The target was a YkgJ family cysteine cluster protein from Helicobacter.

Target sequence: MQDKVDSKKHTQESIIKKDGFDFAFNTGKCSECGGKCCYGESGYIFASIAEIERISAFLNIPFEDFCLRYIKKVGTRFSLIEKKCDDVEKGISCVFFDEKSLKCSIYEVRPKQCQTFPFWSMYKEDKNELVSRCIGVII

Starting nanobody (VHH), numbered sequentially along the chain: EVQLVESGGGLVQPGRSLTLSCAASGSFFGVPMDGWYRQAPGKQRELVAAIQFRGTKYADSVKGRFTISRDNAKNSIYLQMNSLRPEDTALYYCARMDIYDGSDTYWGQGTQVTVSS

The two are predicted to dock like this:
Amino acid sequence: MQDKVDSKKHTQESIIKKDGFDFAFNTGKCSECGGKCCYGESGYIFASIAEIERISAFLNIPFEDFCLRYIKKVGTRFSLIEKKCDDVEKGISCVFFDEKSLKCSIYEVRPKQCQTFPFWSMYKEDKNELVSRCIGVII
Amino acid sequence: EVQLVESGGGLVQPGRSLTLSCAASGSFFGVPMDGWYRQAPGKQRELVAAIQFRGTKYADSVKGRFTISRDNAKNSIYLQMNSLRPEDTALYYCARMDIYDGSDTYWGQGTQVTVSS
């Protein structure tokens, strides 16, 4: 069978590698994942002013109103706020994790922090937590 | 540049508790992964506890006895150490690194914990 995969669409999968990491990442698995990177223990979701502007525009919410509702200040930086999940087993999530769809409701405009996951320095040495959290990771 | 200063170490009897504190100051523009490490004489430095992105991690030897926490308003990291044992004796270090760019790991000077009867 001549398997003529149209790589321009990348609708099935896209394998990414980054220098310095001993694993690869299949971005196509995010549609199947259940949003596991968005919940668990409390954390920070830092976003620049420019990123916050993009998110507020995407949601069609005025910038100042968006900041008052969804942003907390952490020292000199800004983070998206969090919420307790209805499912107690999930713990705490980013406010934009939609428990019904199990997806990030702002995926297209998510901050750089979320865009660069799972290629974070903390996963260069110990990938146990990462593998349990992200089904897209290929060892 | 961030500066980390540990405090709270000391001499304590087995079975007692201590709370270590780490005050962070200066500018840190990364996303912090904060941790406590320890080094006993003649041994390699080992992780004790860390606050990772959406989880915590503990060395097997301290699970159930030690708790790491972070107070973001005070820019401080704590290690509550309960049921201390002689083998917990070590120099305890606080560390901060960027979760996605680990080129800059910042270390404190260390605080000595001695558990002895």

All structures and binding outcomes here were predicted from modeled complexes, and none was measured.

## Variant 1: R54E

R54E reversed a charge in the binder's CDR2. The arginine had lain against target C38 and Y39, hydrogen-bonded to the backbone of target E41 and formed a salt bridge with target E82. Placed in the starting design, which served as the parent, R54E seemed unfavorable to predicted binding. The variant could not be placed reliably on the target. A glutamate probably gave up the salt bridge and brought like charges together.

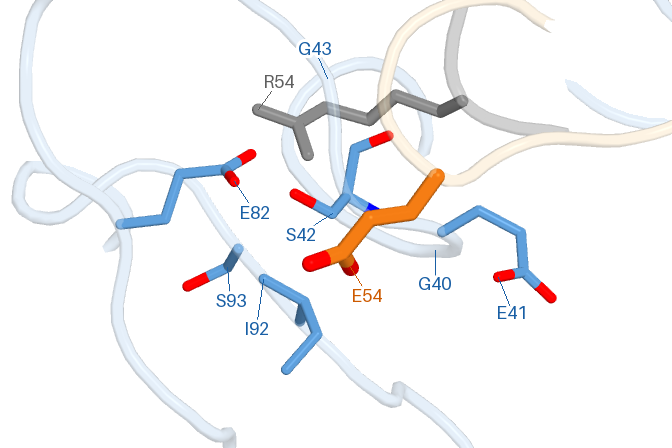
R54E laid onto the parent's pose, with the old side chain gray, the new one orange and target residues, including E41 and E82, blue. Each close-up shows one of several predicted models, with close polar atoms joined by dashes; a bond that most other predictions lack is treated as absent in the text.

## Variant 2: G55R

G55R put a long, charged side chain on a CDR2 glycine that had only grazed target E41. With G55R, the binder likely ranked below the parent in predicted binding. No dependable pose emerged. Although a target glutamate was nearby, the loop may have needed glycine's small size or backbone freedom.

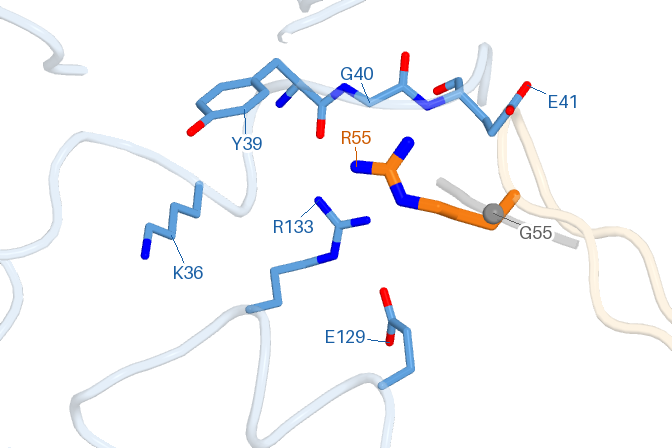
G55R laid onto the parent's pose, near target Y39, E41 and R133.

## Variant 3: R54V+D101T

R54V removed the CDR2 arginine that paired with target E82, and D101T replaced a CDR3 aspartate in marginal contact with target S121. The models indicated that the pair would probably compromise binding. The binding geometry was uncertain. Loss of the arginine's polar contacts was a plausible cause, but neither substitution was tested alone.

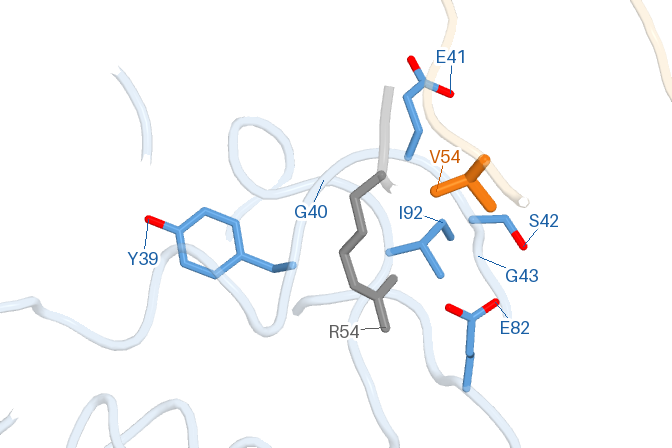
R54V laid onto the parent's pose, with target Y39, E41 and E82.

## Variant 4: M97Y

M97Y introduced an aromatic ring in CDR3, where methionine had made no lasting contact with the target. In the parent, this substitution appeared unfavorable to modeled binding. The variant had no well-defined pose, and the contacts did not explain the result. An effect on the shape of CDR3 was one possibility.

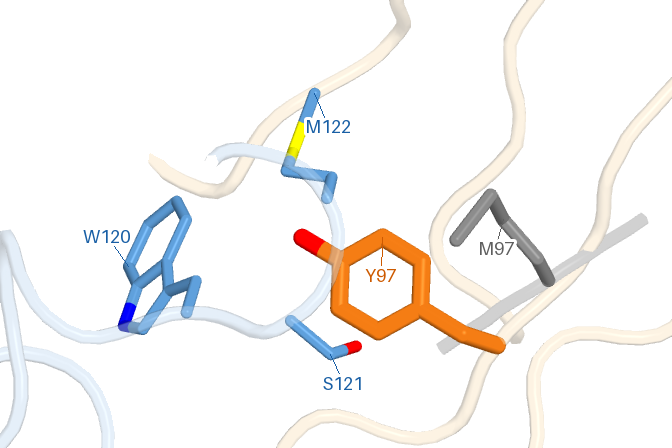
M97Y with target W120, S121 and M122.

## Variant 5: F53Y+G55R

Both substitutions lay in CDR2, where F53 had nestled against target I45 and W120 and G55 had brushed target E41. With F53Y+G55R, the binder was predicted to rank below the parent. Its placement was too uncertain to assign contacts. A hydroxyl may have been costly on that nonpolar surface, but G55R had been unfavorable alone, so the tyrosine's share remained unknown.

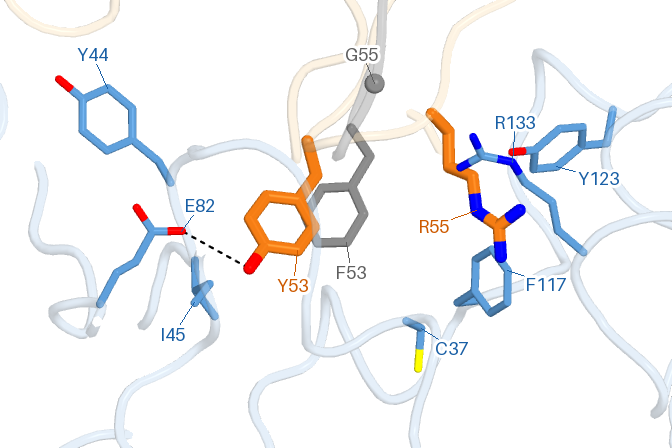
F53Y+G55R with target Y44, I45, E82 and R133.

## Variant 6: Y100S+D101T

This pair changed neighbors in CDR3. Y100 had rested against target Q113 and W120, with a backbone hydrogen bond to target S121, which D101 scarcely reached. Making both substitutions was expected to weaken binding. No reliable complex was obtained. Serine was probably too small and polar to cover target W120, though this variant did not separate the two changes.

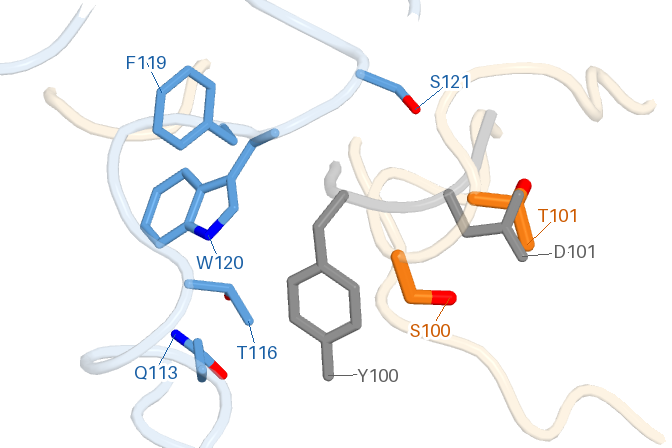
Y100S+D101T laid onto the parent's pose, beside target Q113, W120 and S121.

## Variant 7: R54L

R54L put leucine in place of the CDR2 arginine that touched target C38, Y39, E41 and E82. It seemed unfavorable to predicted binding, and the models settled on no clear pose. Leucine could mimic the nonpolar stem of arginine but not its charged, hydrogen-bonding tip. Every replacement tried here lacked that tip, which suggested that it mattered.

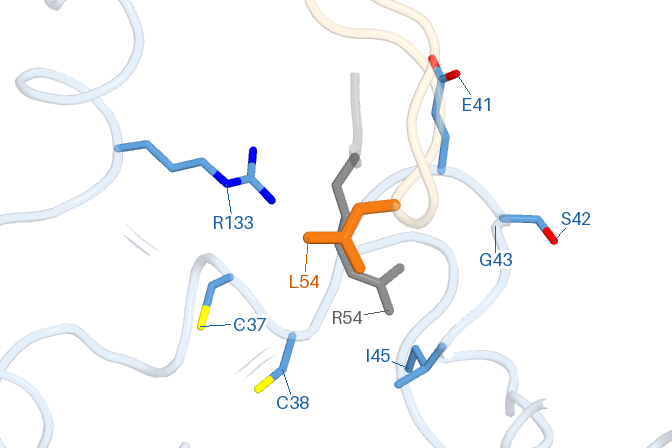
R54L with target C38, E41 and R133.

## Variant 8: Y100D

Y100D exchanged the CDR3 ring that lay against target Q113 and W120 for a short acidic side chain. With Y100D, the binder likely fell below the parent in modeled binding. Its contacts could not be read with confidence. A carboxylate beside the target's tryptophan would probably have lost water while offering little packing in return.

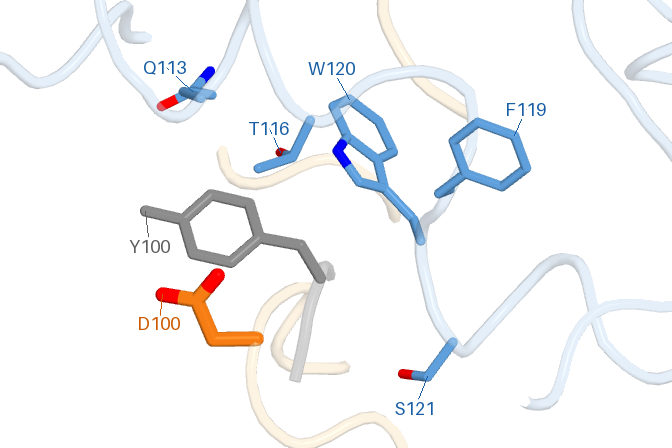
Y100D with target Q113, W120 and S121.

## Variant 9: V31I

V31I added one carbon to a CDR1 residue that had touched target F46 and Q113. The prediction was that this change would probably impair binding. No trustworthy pose was available to explain why. Isoleucine kept valine's branch next to the backbone, which may have held the extra bulk at an awkward angle.

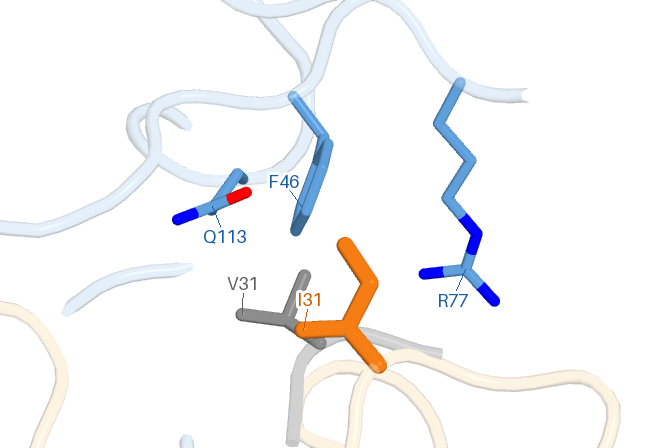
V31I with target F46, R77 and Q113.

## Variant 10: Y100S

Y100S removed the CDR3 ring from target Q113 and W120, this time leaving binder D101 in place. On its own, it appeared unfavorable to computed binding. The pose was again unresolved. The decline did not require D101T, and together with Y100D it pointed to a need for nonpolar contact at this position.

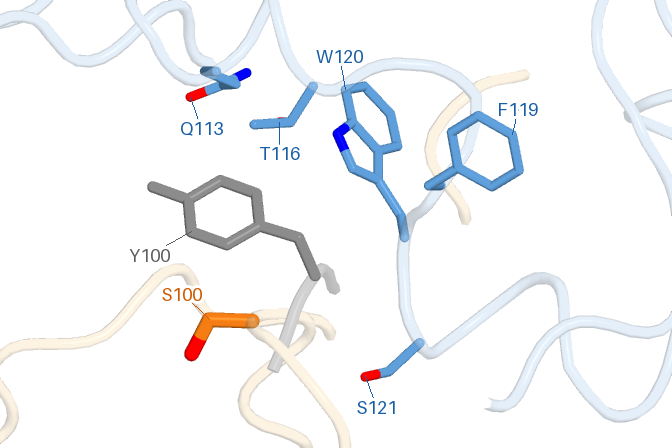
Y100S laid onto the parent's pose, near target Q113, W120 and S121.

## Variant 11: F53L

F53L replaced the CDR2 ring that sat against target I45 and W120 with a smaller aliphatic group. With F53L, the binder was expected to rank beneath the parent, which was still the starting design. The variant lacked a convincing pose. Hydrophobicity alone was apparently insufficient, perhaps because leucine could not fill the space of a flat ring.

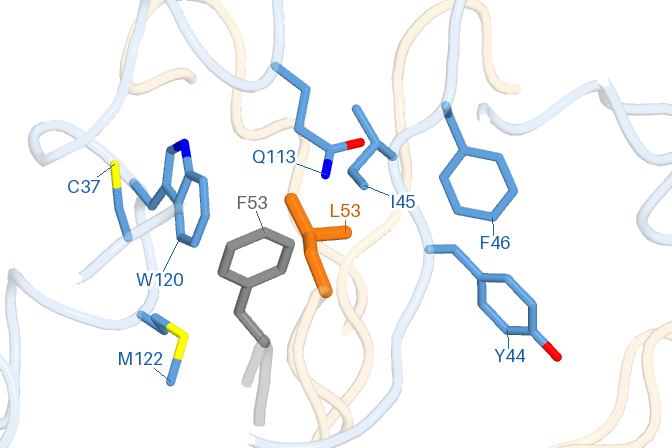
F53L with target Y44, I45 and W120.

## Variant 12: Y100L

Y100L put an aliphatic side chain in CDR3, where tyrosine had contacted target Q113, W120 and S121. The models indicated that this would probably improve binding, and the variant became the parent.

L100 no longer packed against target Q113 in this model, but it stayed on W120, kept the hydrogen bond to S121 and added a backbone-to-backbone bond with that target residue. Leucine may have supplied the nonpolar surface that serine and aspartate lacked while letting the loop sit closer than tyrosine did.

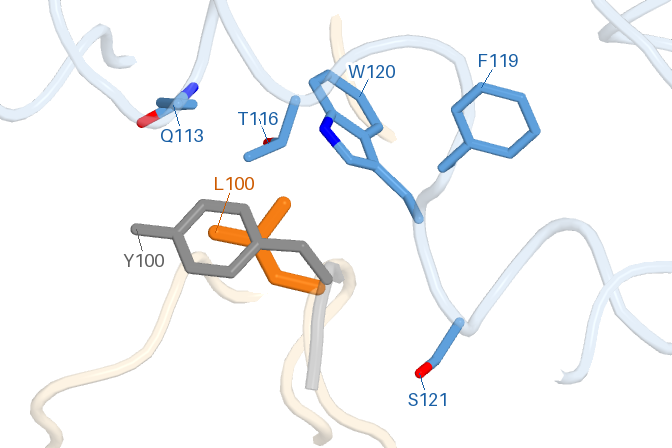
Y100L with target Q113, W120 and S121.

## Variant 13: G30A+F53W

G30A added a methyl group to a CDR1 glycine whose backbone had hydrogen-bonded to target R77. F53W enlarged the CDR2 ring, which in this parent touched target G43, I45 and W120. Together they seemed unfavorable to predicted binding. No pose could be assigned with confidence. Tryptophan may have been too large, or alanine may have strained CDR1, and the two effects could not be separated.

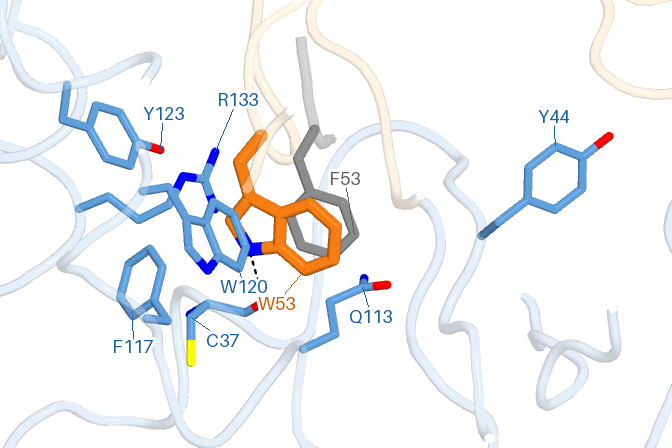
F53W with target Y44, F117 and W120.

## Variant 14: F29N+I99V

In CDR1, F29 had reached target R77 through a backbone hydrogen bond. In CDR3, I99 had lain against target W120 and M122 and paired its backbone with those of target S121 and M122. With F29N+I99V, the binder likely ranked above the parent in predicted binding, and both substitutions were carried forward.

N29 and V99 made the same contacts as their predecessors, so the contacts did not explain the gain. Replacing a ring that had no packing partner on the target may have helped, but neither change was isolated.

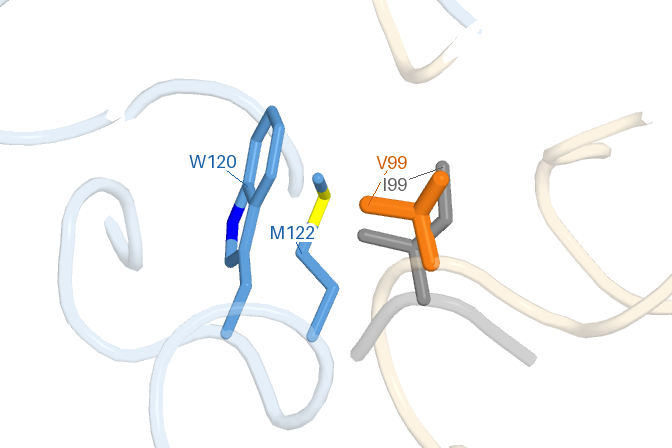
I99V with target W120 and M122.

## Variant 15: Q52F

Q52F replaced a polar CDR2 residue that had leaned on target M122. This substitution was predicted to strengthen binding, and it joined the parent.

F52 kept the contact with target M122 and also reached target E129. Binder I51, F53 and R54 gained packing against target E41, Y44 and S93, respectively. Meanwhile, binder P32 and L100 lost packing against target Y44 and Q113, and framework residue N72 lost a hydrogen bond to target S42. The ring probably suited methionine better than an amide did, and it may have seated CDR2 more snugly.

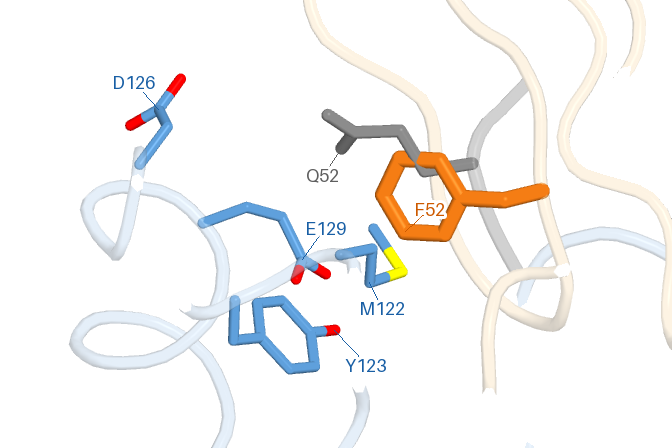
Q52F with target M122, Y123, D126 and E129.

## Variant 16: L100V

L100V shortened the CDR3 residue that covered target W120 and shared a backbone hydrogen bond with target S121. It seemed largely inconsequential for predicted binding, and the parent kept leucine. V100 preserved both interactions, although binder M33 lost contact with target M122 and binder G102 lost its hydrogen bond to target S121. Either aliphatic side chain apparently gave enough cover to the tryptophan.

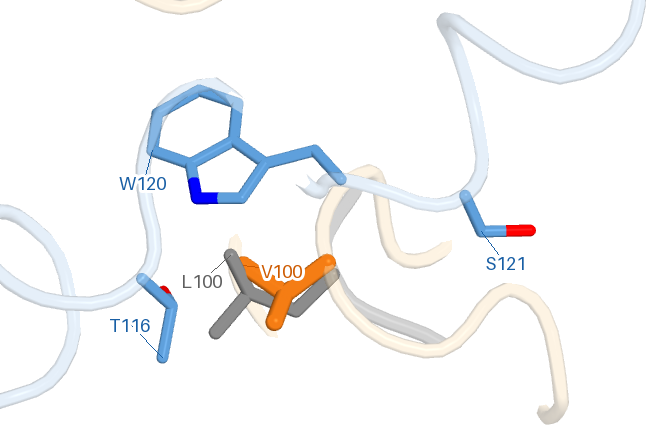
L100V with target T116, W120 and S121.

## Variant 17: V31L+V99I

V31L lengthened the CDR1 residue beside target F46 and Q113. V99I restored the original isoleucine in CDR3, where valine had contacted target W120, S121 and M122. With V31L+V99I, the binder likely ranked above the parent in modeled binding, and both were kept.

L31 retained valine's contacts and added target Y44, while I99 had the same partners as V99. Binder L100 regained target Q113, binder F28 and G30 lost backbone hydrogen bonds to target R77, and binder M33 left target M122. Leucine branches farther from the backbone than isoleucine, so it may have fitted where V31I had not. That comparison involved different parents, however, and V99I could also have contributed.

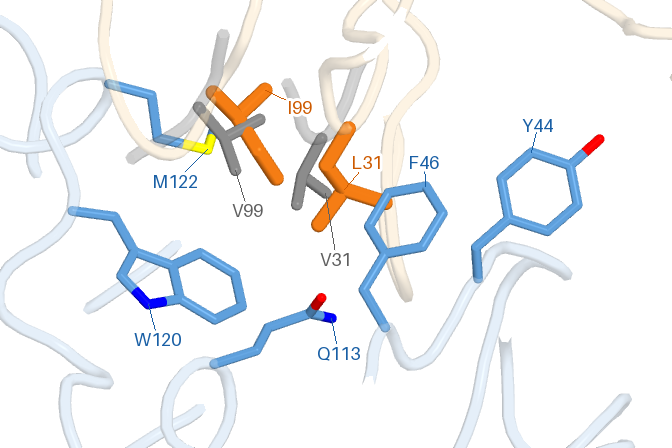
V31L+V99I with target Y44, F46, Q113, W120 and M122.

## The resulting design

Variant 17 was the best overall and was predicted to bind far better than the starting design. It carried F29N+V31L+Q52F+Y100L.

Final sequence: EVQLVESGGGLVQPGRSLTLSCAASGSFNGLPMDGWYRQAPGKQRELVAAIFFRGTKYADSVKGRFTISRDNAKNSIYLQMNSLRPEDTALYYCARMDILDGSDTYWGQGTQVTVSS

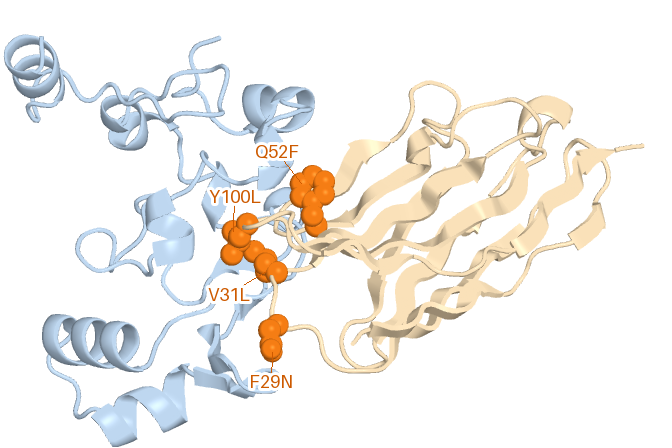
The whole final complex, with the target pale blue, the binder pale orange and the side chains that differ from the start as orange spheres.

## What the predictions favored

In CDR2, the predictions favored arginine at 54, which paired with target E82 and hydrogen-bonded to the target backbone at C38 and E41. They favored phenylalanine at 53, against target I45 and W120, and at 52, against target M122. Binder K57 formed a further salt bridge with target D126 but was never varied.

In CDR3, they favored medium-sized aliphatic residues: isoleucine or valine at 99, and leucine or valine at 100. Between them, these covered target W120 and M122 while their backbones paired with the target's at S121 and M122. In CDR1, the best design set L31 against target Y44, F46 and Q113, and N29 against target T76 and R77, although each arrived alongside another substitution.

The changes to avoid, by these predictions, were removal of the arginine at 54, serine or aspartate at 100, and F53L, G55R, V31I or M97Y. Tyrosine and tryptophan at 53 were disfavored only in combinations, so the case against them was weaker. Overall, the models favored a positive charge facing target E82 and well-fitted nonpolar side chains around target F46, W120 and M122.